Edits to a minibinder against a bacterial DUF3291 domain-containing protein

A tyrosine on a helix marked the site on the target, a bacterial DUF3291 domain-containing protein. Hydrophobic residues, several arginines and nearby loops made up much of the remaining surface facing the 86-residue binder. All structures and binding outcomes were computed, and none was measured.

Target sequence: MTTSPTPWQLAQVNIAELKVPISHPDVQDFVDGLAPINAQAEASSGFVWRLQDEAGDATQIAYDPNPLLIVNLSVWESADALKAFTYSPEHLAYVRRRREWFSRLAAPHFCMWWIPADHRPTPAEARQRLHLLKTHGPSAAAFTFSTLYSPEMPSAASSHT

Starting binder: MIEVEVLKIDTQEDVELDFSDFKSMSDIVDYLRENHPDLTKGGAILVHFEPGEDGEEAAKDLIDSPNATVKRDEDGNITRVVYIFD

This is the structural model for those sequences.
């Protein structure tokens, strides 16, 4: 079975602030869960890509000068595919424990936006999208599951040489 | 005892609601749509079933939904159901 290419894919970012440095034993269970959860994401229908270094995760990739801030950034074929992984029973086992490892953030920590196929978002791009969500609320440029937007882009497709 | 959690990933707040009076998951879904519609915008219900609980009866109206994920033990008894709101 081959999937048809689409002109748009869904980027998703979440950030989280560790209560302690990542090497601290109090967050060892979070660290130990990264490989199995990332493997589950990669095996999920509609998964496209995730930000990772040579170790296979993003915990050492800089998002912010605060080293306690961790970024998770991925690309999916659809909002339904992302939602199915996000709310899978295995992933929820870690969501239920988030207060053990992470501080509460006052600002938005989760958002989605549509990207052209073959584009791969960066932490800087994700920071801009979270900033849009914070300052303007949900829009086609930055949204959450609470209000989904279709990929009605201002149209990279109408940009011509 | 049916343990029910309502989860909304795009919020930092924990949801604390009591569903001990409910007999079925479809009644919980209907209750949330009626009384807590903000939680039905991109959230999910996670239900855990203890051994001996009738997960088939509790989840019967939702089992075939594309929004439901059902986990079973080796004997085929339902142990967990996740229902994802549209």
């Amino acid at each position: 079975m081959t999937t048809s290419p689409t002109p748009w894919q869904l980027a998703q970012v979440n950030i989280a602030e560790l209560k302690v440095p990542i090497s601290h034993p109090d967050v060892q269970d979070f660290v130990d869960g990264l490989a199995p959860i990332n493997a589950q994401a990669e095996a999920s229908s509609g998964f496209v890509w995730r930000l990772q270094d040579e170790a296979g995760d993003a915990t050492q990739i800089a998002y912010d000068p605060n080293p306690l801030l961790i970024v998770n950034l991925s690309v999916w074929e659809s909002a339904d595919a992302l939602k199915a992984f996000t709310y899978s029973p295995e992933h929820l086992a870690y969501v239920r424990r988030r207060r053990e490892w992470f501080s509460r953030l006052a600002a938005p920590h989760f958002c989605m936006w549509w990207i052209p196929a073959d584009h791969r978002p960066t932490p800087a791009e994700a920071r801009q999208r979270l900033h849009l969500l914070k300052t303007h609320g949900p829009s086609a440029a930055a949204f959450t599951f609470s209000t989904l937007y279709s990929p009605e882009m201002p149209s990279a497709a109408s940009s011509h040489t | 005892m049916i343990e029910v959690e309502v989860l909304k990933i795009d919020t930092q707040e924990d949801v604390e609601l009591d569903f001990s009076d409910f007999k079925s998951m479809s009644d919980i879904v209907d209750y949330l749509r009626e009384n807590h519609p903000d939680l039905t915008k991109g959230g999910a219900i996670l239900v855990h079933f203890e051994p001996g609980e009738d997960g088939e009866e509790a989840a019967k109206d939702l089992i075939d939904s594309p929004n439901a994920t059902v986990k079973r033990d080796e004997d085929g008894n339902i142990t967990r159901v996740v229902y994802i709101f549209d």

Each variant was compared with its parent, the best design up to that point.

(1) Binder glutamate 5 was changed to aspartate and leucine 7 to tyrosine. From strand 1, Glu5 had formed a salt bridge with target Arg96, and Leu7 had rested against target Leu92. The variant's predicted grip was far looser than the parent's. It could not be placed reliably on the target. The shorter acid or the bulky ring may have been responsible.

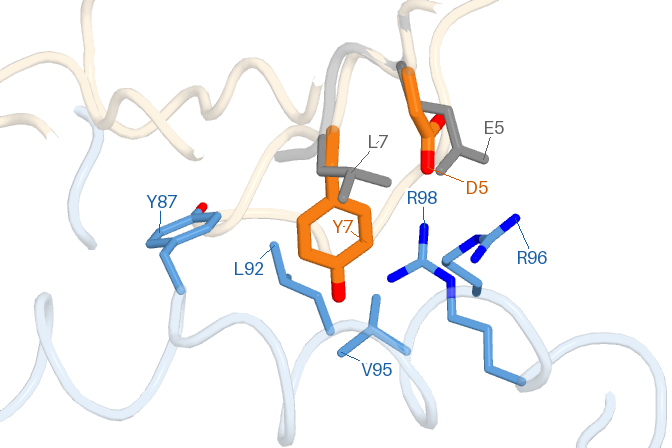
Glutamate 5 to aspartate and leucine 7 to tyrosine on the parent's pose, with old side chains gray, new ones orange, and target residues including Leu92 and Arg96 blue. Dashes in these pictures mark polar contacts in a single prediction; the text counts only contacts that most of the models share.

(2) Binder isoleucine 84, which lay in strand 4 against target Lys83 and Tyr87, was changed to phenylalanine. The edit was predicted to lower affinity. The ring kept both neighbours, but binder Asp86 lost its backbone hydrogen bond to Lys83, suggesting that extra bulk displaced the chain's end.

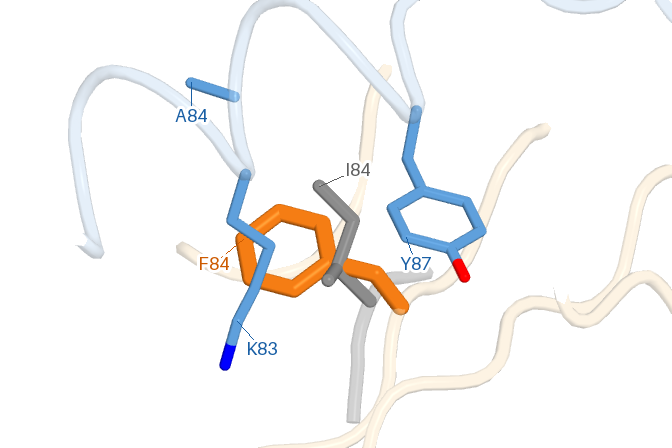
Isoleucine 84 to phenylalanine, with target Lys83 and Tyr87.

(3) Binder glycine 43, a loop residue that only grazed target Tyr87, was changed to glutamine. Modelling flagged a large affinity loss and found no dependable bound arrangement. Glycine may have provided the space or backbone geometry that let neighbouring Gly42 hydrogen-bond to Tyr87.

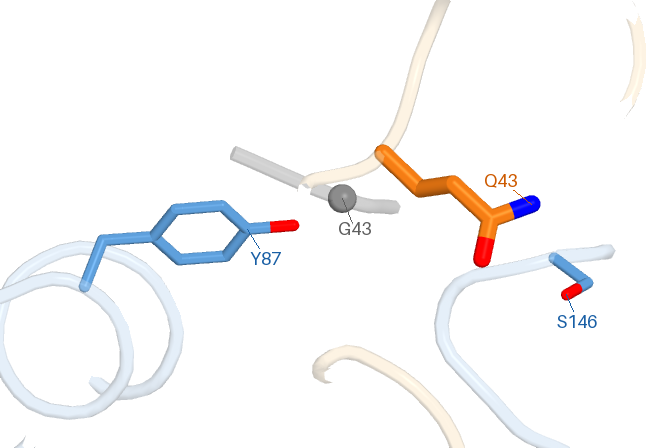
Glycine 43 to glutamine, with target Tyr87 and Ser146.

(4) The binder's terminal aspartate 86, whose backbone hydrogen-bonded to target Lys83, was changed to glutamate. The prediction was reduced binding. Glu86 made only glancing contact with Lys83. Since charge was unchanged, the added length probably unsettled the terminus.

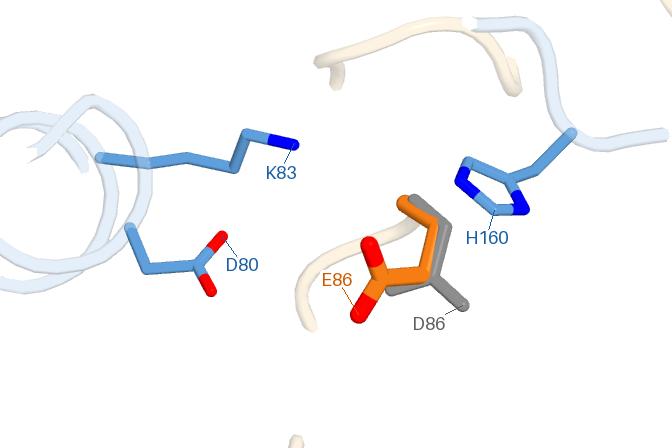
Aspartate 86 to glutamate, with target Asp80 and Lys83.

(5) Binder aspartate 10 was changed to glutamate and aspartate 86 to tyrosine. Asp10, in a loop, had touched target Phe110 and Thr144, hydrogen-bonding to Thr144 and the backbone of Phe145 and Ser146. Asp86 had bonded to target Lys83. The computed grip was much looser, with no convincing complex. Bonds to a backbone demand precise reach, so glutamate may have overshot, although the tyrosine could also have contributed.

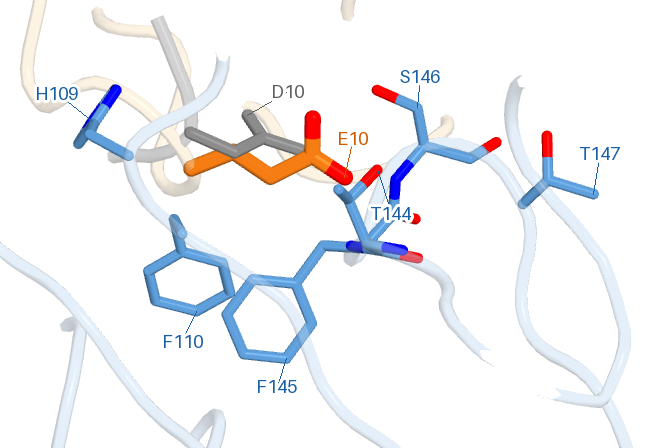
Aspartate 10 to glutamate on the parent's pose, with target Phe110, Thr144, Phe145 and Ser146.

(6) Binder leucine 7, adjoining target Leu92, was changed to proline. The variant was computed to be affinity-lowering. Pro7 touched Leu92, and both it and binder Val82 now reached target Tyr87. However, backbone hydrogen bonds from binder Ile9 to Tyr87 and from binder Asp86 to target Lys83 disappeared. Proline suits strands poorly and may have distorted the following loop.

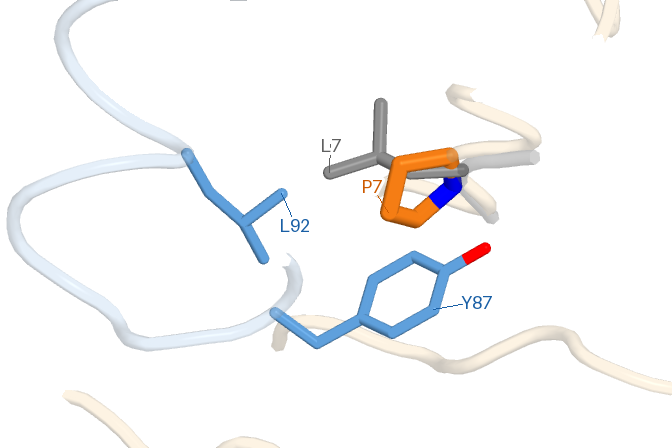
Leucine 7 to proline, with target Tyr87 and Leu92.

(7) Binder alanine 44 was changed to isoleucine and phenylalanine 85 to asparagine. Ala44, in strand 2, had sat against target Tyr87, while the backbone of Phe85 had bonded to target Lys83. The calculation flagged a steep loss of affinity and left the binder's placement uncertain. Isoleucine plausibly crowded Tyr87, but the two edits were not separated.

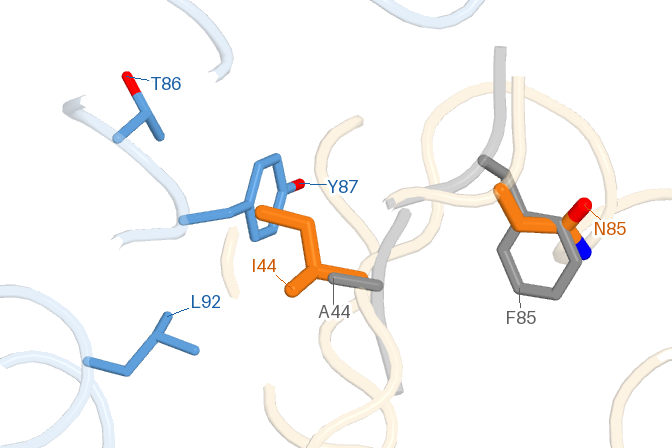
Alanine 44 to isoleucine and phenylalanine 85 to asparagine on the parent's pose, with target Thr86, Tyr87 and Leu92.

(8) Binder isoleucine 9 was changed to leucine. This loop residue had nestled among target Thr86, Tyr87 and Val95, with backbone hydrogen bonds to Tyr87 and His109. The prediction was enhanced binding, and the variant became the parent. Leu9 kept the same partners, so the contacts did not explain the gain. Branching farther from the backbone may have fitted the hollow more comfortably.

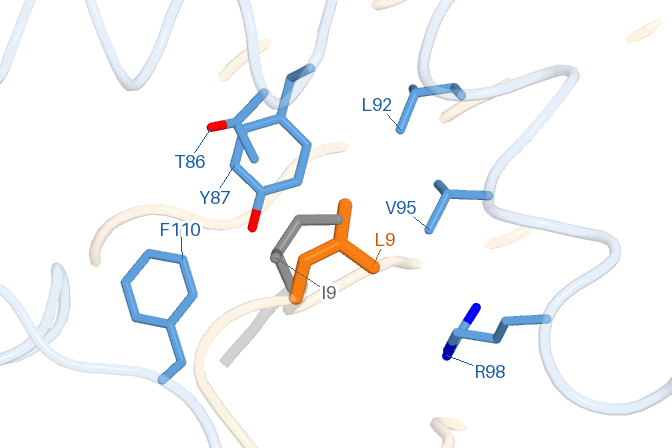
Isoleucine 9 to leucine, with target Thr86, Tyr87 and Val95.

(9) Binder aspartate 10 was changed to lysine and isoleucine 84 to glutamine. Asp10 had hydrogen-bonded to target Thr144 and Phe145, and Ile84 had leaned on target Lys83 and Tyr87. The modelled grip was far looser, and no trustworthy pose emerged. Lysine's side chain cannot accept aspartate's hydrogen bonds, and glutamine is more polar than isoleucine, so either edit could have mattered.

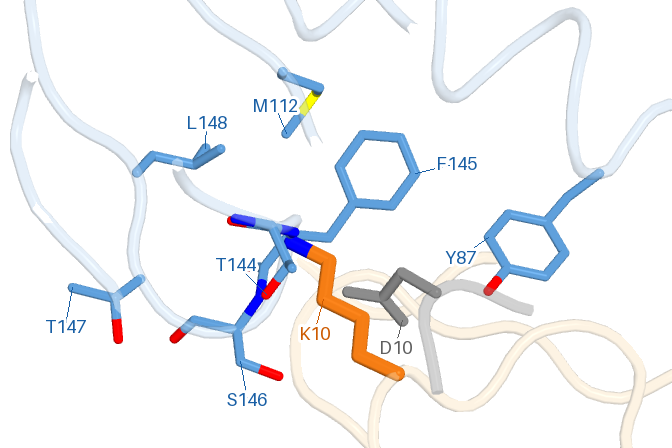
Aspartate 10 to lysine on the parent's pose, with target Thr144, Phe145 and Ser146.

(10) Binder glutamine 12, a loop residue that touched target Leu105 and hydrogen-bonded to His109, was changed to phenylalanine. The edit was predicted to be strongly affinity-lowering. The ring lay instead on target Ala107 and Pro108. Binder Leu9 lost its backbone bond to His109, while binder Thr11 gained one, as did binder Lys41 with target Ser146. Replacing the polar amide apparently rearranged the loop unfavourably.

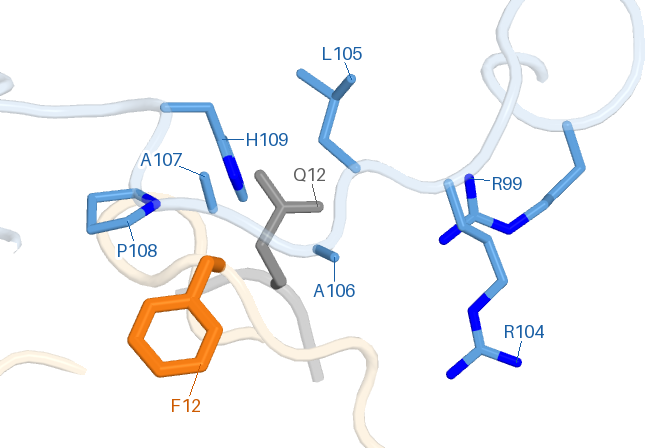
Glutamine 12 to phenylalanine, with target Leu105, Ala107, Pro108 and His109.

(11) Binder glutamate 5, the salt-bridge partner of target Arg96, was changed to arginine. Modelling flagged an affinity loss. Arg5 found no lasting contact with the target, probably because attraction to Arg96 had turned into repulsion.

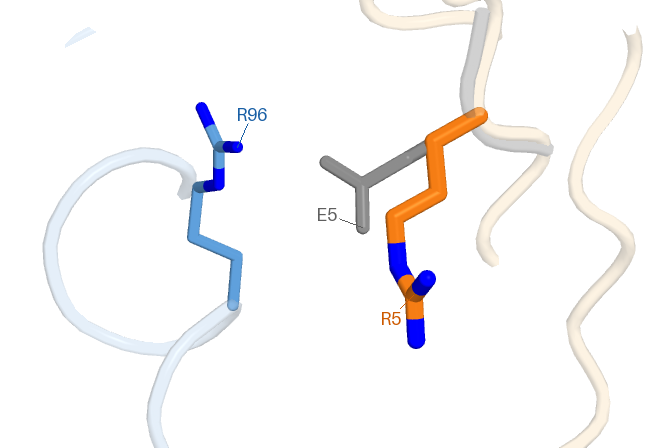
Glutamate 5 to arginine, with target Arg96.

(12) Binder aspartate 14, a loop residue salt-bridged to target Arg98 and Arg104, was changed to tryptophan. The prediction was greatly reduced binding, without a well-defined complex. A large neutral ring presumably could not replace an acid among these arginines.

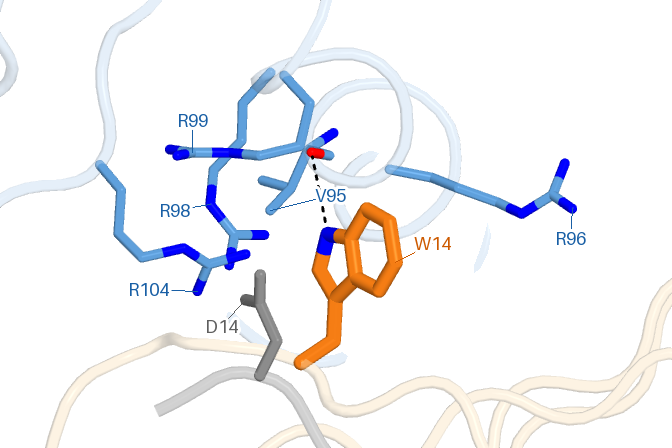
Aspartate 14 to tryptophan, with target Arg98, Arg99 and Arg104.

(13) Binder leucine 46 was changed to asparagine and valine 82 to isoleucine. Leu46, in strand 2, had contacted target Leu92 and Arg96, and Val82, in strand 4, target Pro89 and Leu92. The predicted grip was tighter, and both edits were carried forward. Asn46 retained only Leu92, Ile82 kept both partners, and binder Lys71 lost its salt bridge to target Glu90. These contacts offered no clear explanation. Isoleucine may have filled space better, or asparagine may have suited the edge near Arg96, but neither was tested alone.

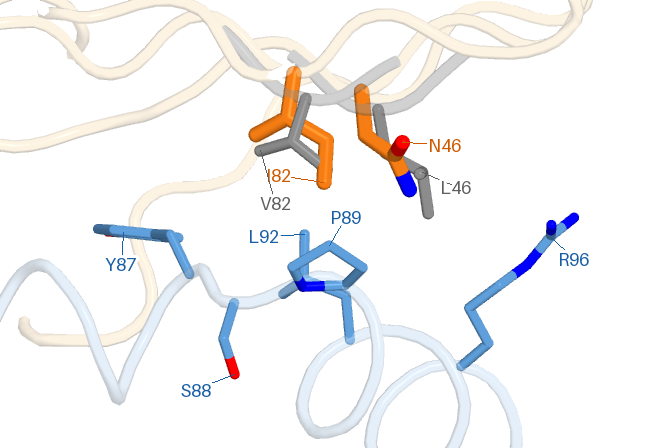
Leucine 46 to asparagine and valine 82 to isoleucine, with target Pro89, Leu92 and Arg96.

(14) Binder arginine 80 was changed to phenylalanine and isoleucine 84 to tryptophan, both in strand 4. Arg80 had lain against target Pro89, and Ile84 against target Lys83 and Tyr87. The variant was computed to be sharply affinity-lowering and had no reliable placement. Crowding at position 84 would agree with variant 2, though removing Arg80 may have added to the loss.

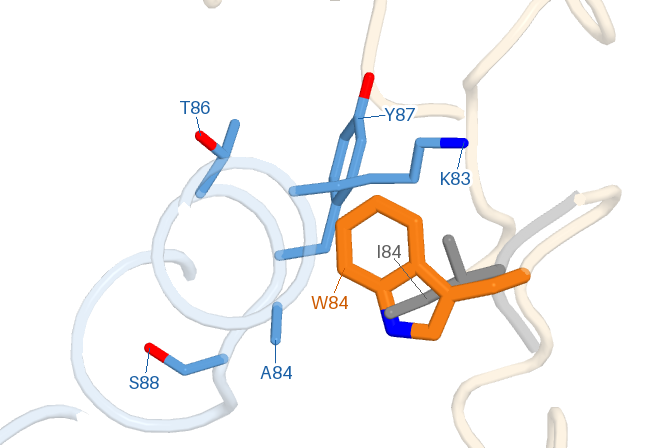
Isoleucine 84 to tryptophan on the parent's pose, with target Lys83 and Tyr87.

(15) Binder aspartate 14 was changed to proline and phenylalanine 85 to tyrosine. Asp14 had paired with target Arg98, Arg99 and Arg104, whereas Phe85 had merely brushed target Lys83. The calculation flagged a large affinity loss. Pro14 touched only Arg98, and Tyr85 gained a backbone bond to Lys83. Binder Glu13 formed salt bridges with Arg98 and Arg104 but lost its backbone bond to Arg98 and its contact with target Leu105. Binder Asp10 also lost its bond to target Thr144. Losing the acid and stiffening the loop seemed the likelier cause, though the proline was not isolated.

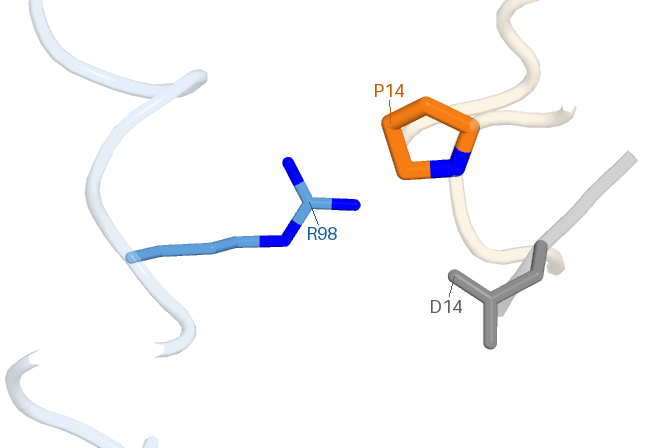
Aspartate 14 to proline, with the parent laid onto the variant's pose beside target Arg98.

(16) Binder glutamate 3 was changed to arginine and aspartate 10 to asparagine. Glu3, in strand 1, had formed a salt bridge with target Arg96, and Asp10 had engaged target Phe110, Thr144 and Phe145. The prediction was much weaker binding, with no credible bound structure. Repulsion from Arg96, weaker hydrogen bonds from a neutral amide, or both may have been responsible.

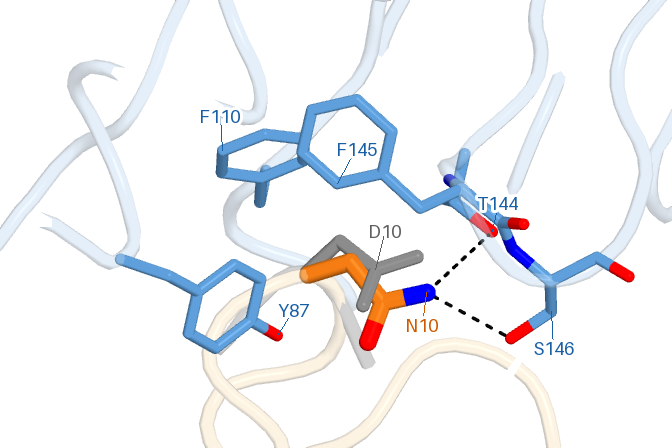
Aspartate 10 to asparagine, with target Phe110, Thr144 and Phe145.

The best design was variant 13, which combined isoleucine 9 to leucine, leucine 46 to asparagine and valine 82 to isoleucine. Its interface was modelled with confidence, and its predicted binding was far better than that of the starting binder.

Final binder: MIEVEVLKLDTQEDVELDFSDFKSMSDIVDYLRENHPDLTKGGAINVHFEPGEDGEEAAKDLIDSPNATVKRDEDGNITRVIYIFD

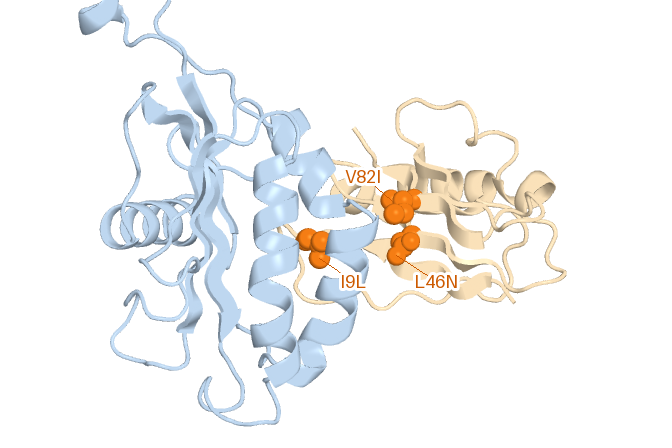
The final complex, with the target pale blue, the binder pale orange, and the changed binder side chains Leu9, Asn46 and Ile82 as orange spheres.

The predictions favoured medium-sized aliphatic side chains against the target's helical face: Leu9 at target Thr86, Tyr87 and Val95, Leu7 at Leu92, and Ile84 at Lys83 and Tyr87. Binder Ile82 and Asn46 were favoured as a pair around target Leu92. Beside Tyr87, the preference was for small residues, namely binder Gly43 and, less certainly, Ala44.

Around this core, the predictions favoured acids, with binder Glu5 and probably Glu3 facing target Arg96, and Asp14 facing target Arg98, Arg99 and Arg104. Binder Asp10 appeared suited to the target's Thr144 loop, although it was never edited alone. A polar residue was preferred near target Leu105 and His109, a place held first by binder Gln12 and finally by Glu13, and aspartate was preferred to glutamate at binder position 86. The changes to avoid were aromatic rings at binder positions 12, 14 and 84, proline at 7 and probably 14, and positive charge opposite target Arg96.